Editing a nanobody against a YCII-related protein

The target is a YCII-related domain-containing protein from unclassified Austwickia, possibly a single domain of it: MPFYAVQYTYTDDAQALEAGRPAHRDYIRSFVEPGLLRASGPYPGADPDSALLIFKADSEKIVQDIIENDPFTRDHLIARHSIHEWRPLIGVFADELDD

The starting nanobody, numbered sequentially along its chain, is: DVQLVESGGGLVQAGGSLRLSCAASGFTLSDFIMYWGRQAPGKGREWVSGIFPSSDTKAYASSVKGRFTISRDNAKNTLYLQMNNLKPEDTALYYCVKMPGGSTRESSRYGTKAYWGQGTQVTVSS

The predicted pose of the binder on its target:
């Protein structure tokens, strides 16, 4: 099961982001127990505001569908995102690689 | 009230098949990400298969890929798991889960929390 690195870049609508953040965080958190979300967090001090999400999923399509159903995506609060397959060859995730 | 009621579990010999059903009420099943999970005796919960609302994309854990098929019937508001070529290691309590959703009217009503069914037992004898 491959890893995927996702970067979110948020819009500059700070009030809308703050209002929607609880729903977004609960949504993202819900993928922890199934084992699909491995890590998530903002880049402190980044301008524009942005975040990194690390998924472990059978395909990029699954990750795309997760992003499409994010409350932030549906509320148009994510200005752009990227998805890259990621191989954590070095570090604490290295033992989770399925080769 | 959100309710998820699983059925279709039972005892089956290895190589056999079962079809699980998850009847949903209190929400429109097709508006949410839904998944099947399982818990074997003495083990943690395992994600098995999921289905997405917008693209009808289906996802499977590697241990069940090619043997299990997730589907839904929107008219009956029911989620299914067709399990073929069952193995003793598939023995578990199987449950369906409603994931939290985005900003749709339906997801706003039932918030950002996941809801679990109570499960149906599947036992595969060797």

All structures and binding effects described here are computed predictions, with no experimental measurement behind them.

Round 1. T104E + K113Y, both in the binder's CDR3, ranks worse than the starting design. The edits add an acidic side chain and exchange a basic one for an aromatic ring. Neither design settles into a reliable position on the target, so contacts cannot explain the result. The starting design stays as the current lead.

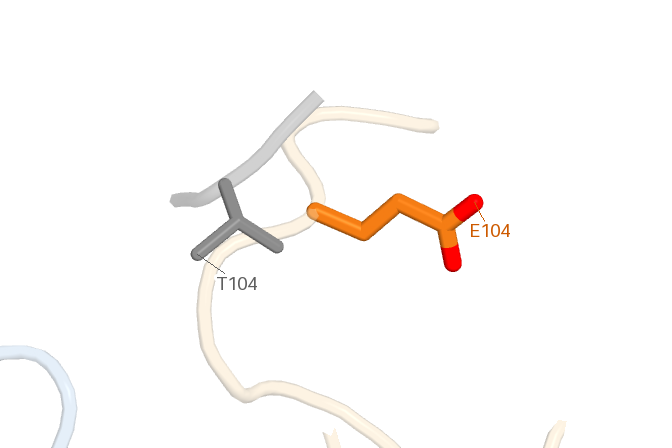
T104E, with the old binder laid onto the new pose and no target residue near enough to draw; close-ups show old side chains in gray, new ones in orange and target residues in blue. Each close-up shows one of several predicted models, with close polar atoms joined by dashes; the text follows the consensus of the predictions, so the two can differ.

Round 2. F52N + T112S underperforms the current lead in silico. A CDR2 aromatic ring gives way to a small amide, and a CDR3 threonine loses its methyl group. The binder's placement remains uncertain, leaving no structural explanation, and both edits are dropped.

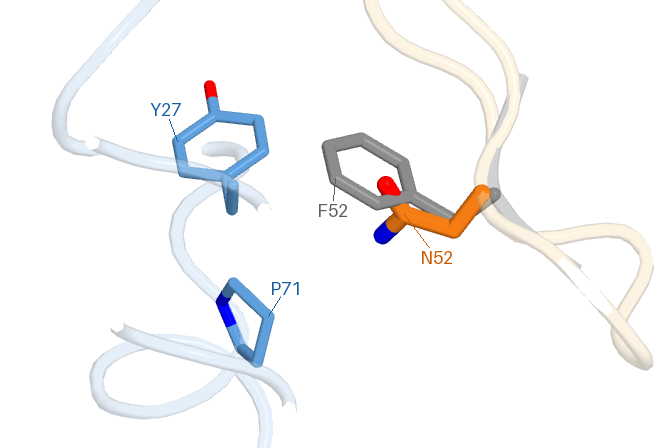
F52N near target Tyr27 and Pro71, with the old binder laid onto the new pose.

Round 3. P53I + S107R comes out far ahead in the prediction. The binder now has a credible pose, with Ile53 in CDR2 resting against target Asn69, while Arg107 in CDR3 lies against target Pro71 and forms a salt bridge with Asp75. Arginine suits this spot, offering a long stem for packing and a positive tip for the carboxylate. Removing proline may also free the CDR2 backbone, but the two contributions cannot be separated. This variant becomes the current lead.

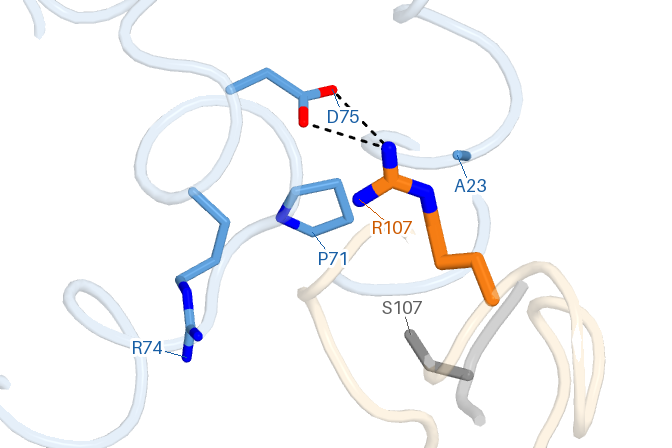
S107R with target Ala23, Pro71, Arg74 and Asp75.

Round 4. T112N is expected to reduce affinity relative to the current lead. In CDR3, Thr112 fits against Ala23 and Asp26 on a target helix and hydrogen-bonds to Asp26, whereas asparagine only grazes them. New contacts elsewhere, including a salt bridge from binder Glu106 to target Arg74, come at the cost of backbone hydrogen bonds from binder Tyr60 to target Asp58 and binder Gly102 to target Asn69. Threonine's compact pairing of methyl and hydroxyl probably fits better, and it is kept.

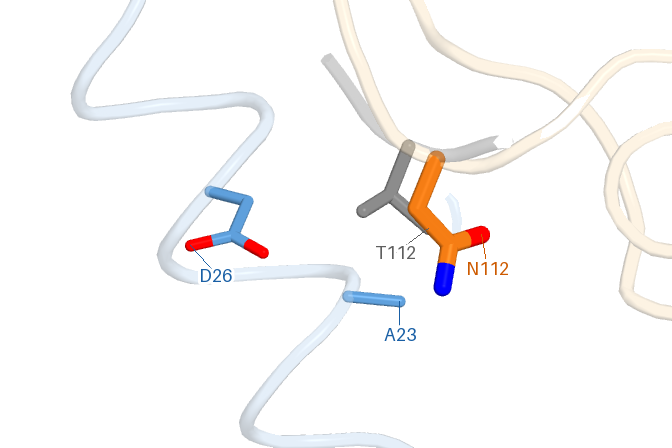
T112N beside target Ala23 and Asp26.

Round 5. Y35H + M99Y ranks far lower than the current lead. In CDR1, the shorter His35 still meets target Pro34 but lacks the hydrogen bond Tyr35 makes to target Glu33. In CDR3, Tyr99 covers target Ser30 and Phe31 as methionine does, yet neighboring Pro100 loses its contact with Ser30. Binder Tyr60 also loses its bond to target Asp58, although CDR2 gains hydrogen bonds. The lost tyrosine hydroxyl or the rigid ring at 99 could be responsible, and neither edit is retained.

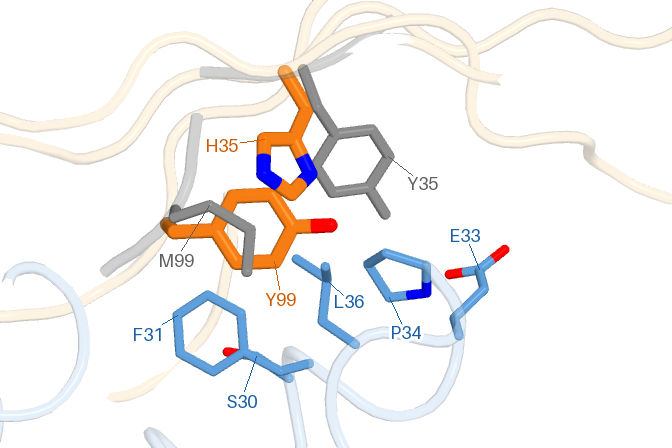
Y35H + M99Y with target Ser30, Phe31, Glu33, Pro34 and Leu36.

Round 6. S103N comes out behind the current lead in the prediction. Ser103 in CDR3 hardly reaches target Arg74, while asparagine packs against it. Next door, however, the backbone of Gly102 loses a hydrogen bond to target Asn69. The larger side chain may shift the loop, costing more than the added contact returns. Serine stays.

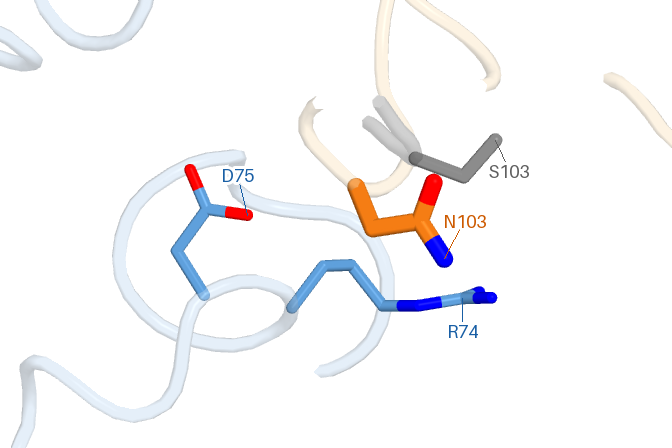
S103N near target Arg74 and Asp75.

Round 7. With F52I + S103Q, the design underperforms the current lead by a wide margin in silico. Binder Phe52 spreads across Ile62, Asp65 and Ile66 on a target helix, and the variant has no dependable pose at all. Isoleucine is hydrophobic too, but may be unable to cover what the flat ring covers. Since glutamine also enlarges position 103, the loss cannot be assigned to one edit. Both are discarded.

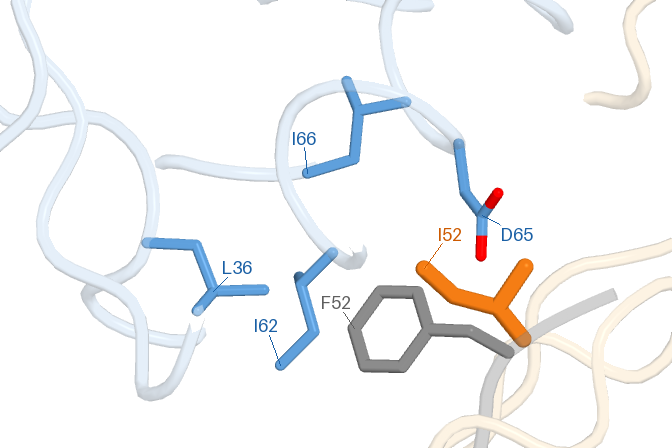
F52I with target Leu36, Ile62, Asp65 and Ile66.

Round 8. S55K + T104R is expected to enhance affinity over the current lead. In CDR3, the hydrogen bond from Thr104 to target Asp75 becomes a salt bridge from Arg104. In CDR2, Ser55 only brushes target Lys61, and Lys55 finds no lasting partner. The backbone of binder Ile53 gains a hydrogen bond to target Asp65, and binder Lys113 settles against target Asp26. Charge pairing at Asp75 is a plausible cause, though neither edit is tested alone. Both pass into the current lead.

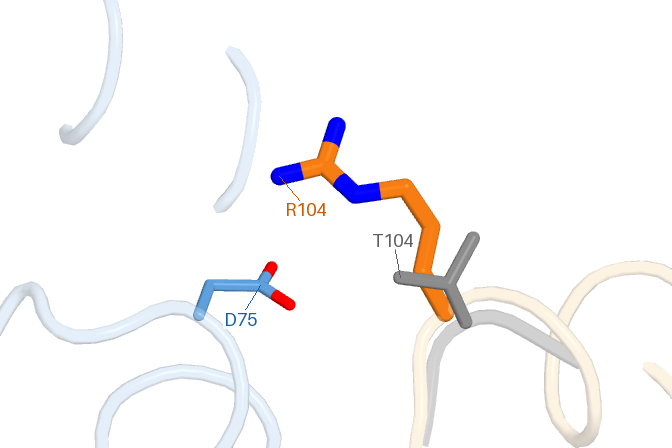
T104R beside target Asp75.

Round 9. Y35K + S103L ranks much worse than the current lead. Binder Lys35 trades tyrosine's packing on target Pro34 for a salt bridge with Glu33, but framework Arg45 loses its own bridge to that glutamate. Binder Leu103 leans on target Arg74, while binder Ile33 leaves target Ile66 and the Ile53 backbone bond to target Asp65 disappears. The new salt bridge seems merely to replace an existing one, and bulk at 103 may add to the damage. Neither edit is kept.

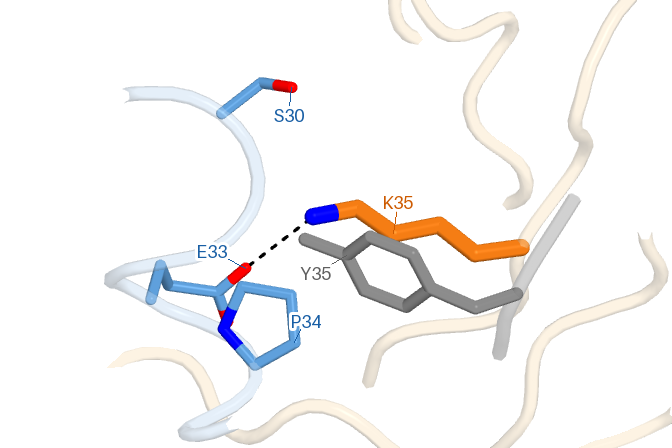
Y35K with target Ser30, Glu33 and Pro34.

Round 10. F52D + S103T falls far behind the current lead in the prediction. Binder Asp52 gives up the ring's packing on target Ile62 and Ile66 and puts a negative charge close to target Asp65. The backbones of binder Ile53 and Ser54 both lose their hydrogen bonds to Asp65, and binder Ile33 leaves target Phe31. Thr103, like serine, scarcely meets target Arg74. Repulsion and lost hydrophobic cover at 52 are the likelier causes, though the pairing leaves this unproven. The current lead is unchanged.

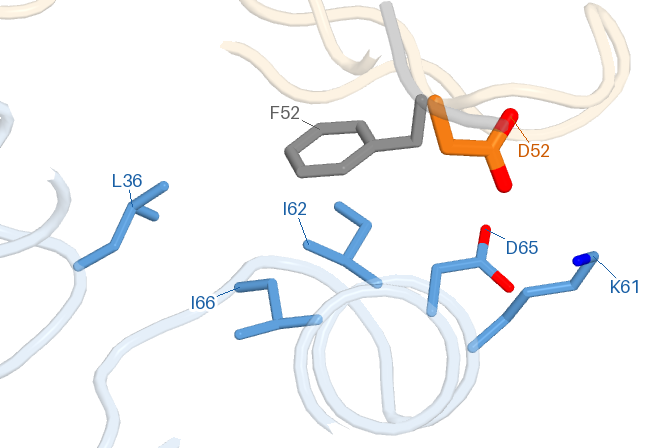
F52D with target Leu36, Lys61, Ile62, Asp65 and Ile66.

Round 11. P100R + T112K is expected to reduce affinity sharply. In the current lead, these CDR3 residues sit along one target helix, Pro100 against Tyr27 and Ser30, and Thr112 against Ala23 and Asp26. The variant cannot be placed with confidence. Positive charges might seem suited to Asp26, but long, flexible side chains probably fit poorly where compact ones lie close to the helix. Either edit could be at fault, and both are dropped.

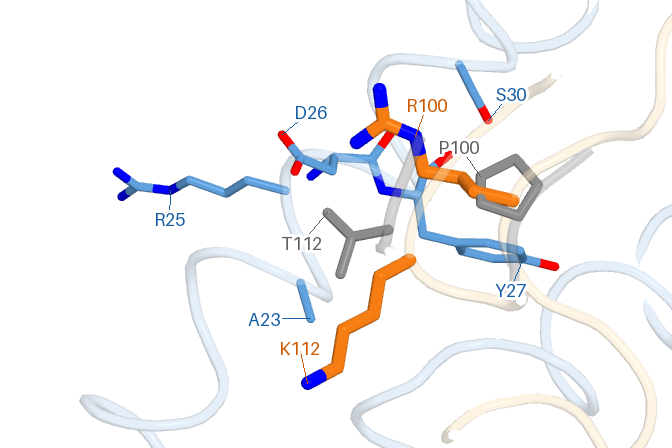
P100R + T112K near target Ala23, Arg25, Asp26, Tyr27 and Ser30, with the variant laid onto the earlier design's pose.

Round 12. S54R outperforms the current lead in silico. Ser54 in CDR2 hydrogen-bonds to target Lys61 and Asp65. Arginine gives up those side-chain bonds, keeps the backbone bond to Asp65, and reaches target Glu68 to form a salt bridge. One hydrogen bond from the backbone of binder Gly102 to target Asn69 is lost, though their main chains are linked in the new design. Because the edit stands alone, the gain belongs to Arg54, probably through its reach to another acidic residue. It joins the current lead.

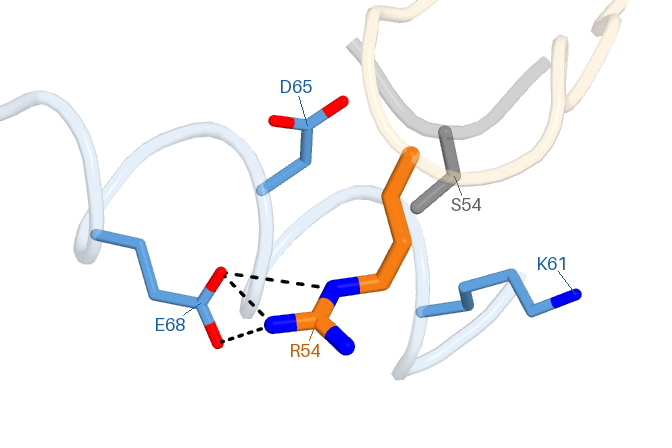
S54R with target Lys61, Asp65 and Glu68.

Round 13. T57S ranks about level with the current lead. Thr57 in CDR2 packs against target Ile62, while serine, lacking the methyl group, only skims Lys61 and Ile62. That packing apparently contributes little. With no clear gain, threonine stays.

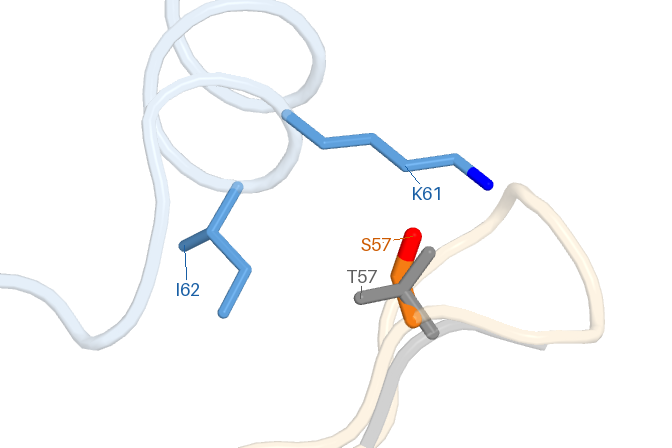
T57S near target Lys61 and Ile62.

Round 14. T57S + T112N ranks far below the current lead. Binder Ser57 again makes only glancing contact. Binder Asn112 packs on target Ala23 and Asp26 this time but still lacks threonine's hydrogen bond to Asp26, and a regained bond from binder Gly102 to target Asn69 does not compensate. T57S alone makes little difference and T112N also ranks lower in round 4, so position 112 is the probable cause. Both edits are set aside.

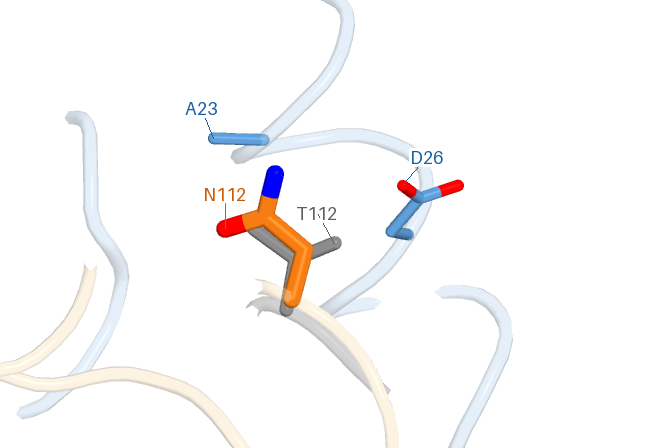
T112N with target Ala23 and Asp26.

Round 15. For Y110V, the prediction is a large reduction in affinity against the current lead. Neither tyrosine nor valine at this CDR3 position holds a steady contact with the target, so direct contacts do not explain it. Elsewhere, binder Ile33 leaves target Ile66, binder Ala59 leaves target Asp58, and the main-chain bond between binder Gly102 and target Asn69 breaks. Tyr110 may support the loop's shape from within the binder, and it is retained.

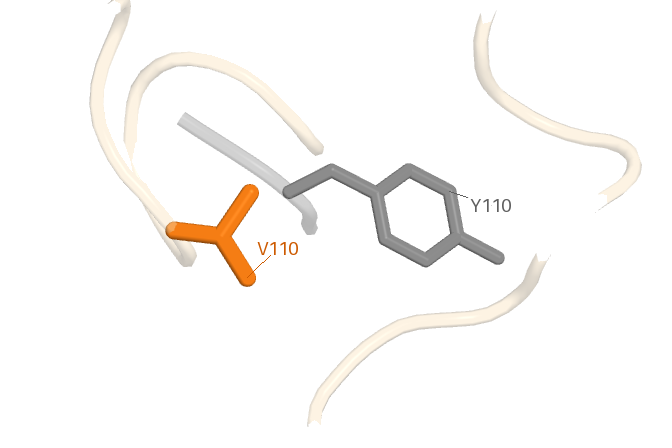
Y110V, with no target residue close enough to be drawn.

Round 16. Y35W + K55R comes out behind the current lead in the prediction. Binder Trp35 touches target Phe31 as well as Pro34. Binder Arg55, unlike lysine, engages the target, packing on Lys61 and forming salt bridges with Asp65 and Glu68. Binder Lys113 also pairs with target Asp26. Against this, binder Ile33 loses target Ile66, framework Trp47 loses target Met1, and the Ile53 backbone bond to target Asp65 goes. The bulkier residues may shift the binder off established contacts, but their effects cannot be separated. Neither is kept.

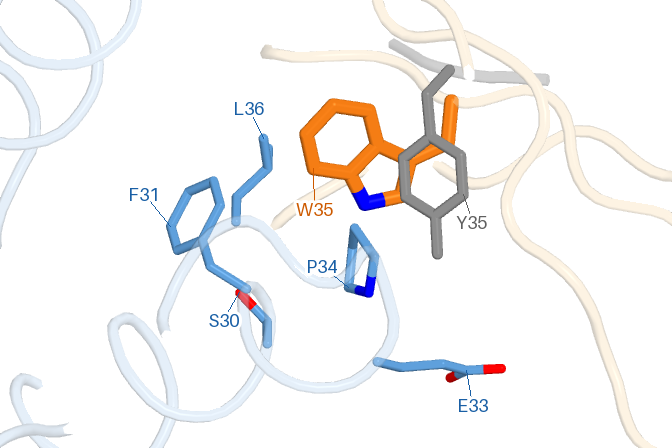
Y35W with target Ser30, Phe31, Glu33, Pro34 and Leu36.

The best design overall is the one from round 12, carrying P53I + S54R + S55K + T104R + S107R. It ranks far higher than the start and has a confidently predicted interface. Its sequence is: DVQLVESGGGLVQAGGSLRLSCAASGFTLSDFIMYWGRQAPGKGREWVSGIFIRKDTKAYASSVKGRFTISRDNAKNTLYLQMNNLKPEDTALYYCVKMPGGSRRERSRYGTKAYWGQGTQVTVSS

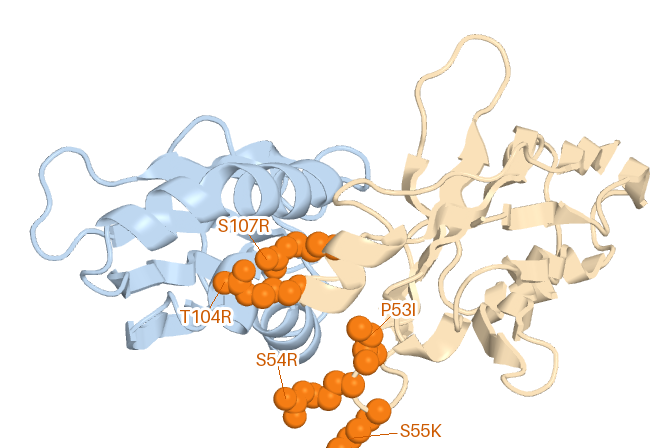
The final complex, with the target in pale blue, the binder in pale orange and the side chains that differ from the start as orange spheres.

Against this target, the predictions favor arginines that reach acidic residues on the helices: binder Arg54 for target Glu68, and binder Arg104 and Arg107 for target Asp75. Only Arg54 is tested alone, and Ile53 and Lys55 likewise enter as members of pairs. Framework Arg45 already serves target Glu33.

The modelled interface also rests on hydrophobic packing. It favors an aromatic ring at binder position 52 over target Ile62 and Ile66, Ile33 against target Phe31 and Ile66, Tyr35 and Trp47 against target Pro34, and Met99 and Pro100 along the helix bearing target Tyr27, Ser30 and Phe31. Position 112 does best with threonine, which packs closely and hydrogen-bonds to target Asp26. Backbone hydrogen bonds from binder residues 53 and 54 to target Asp65, 60 to Asp58 and 102 to Asn69 complete the fit.

The predictions argue against negative charge beside target Asp65, anything larger than serine at binder position 103, longer side chains at 112, and swapping Tyr110 for a small residue despite its lack of steady target contact. Position 57 tolerates serine or threonine. Added salt bridges tend not to be rewarded when established packing and backbone bonds are lost along with them.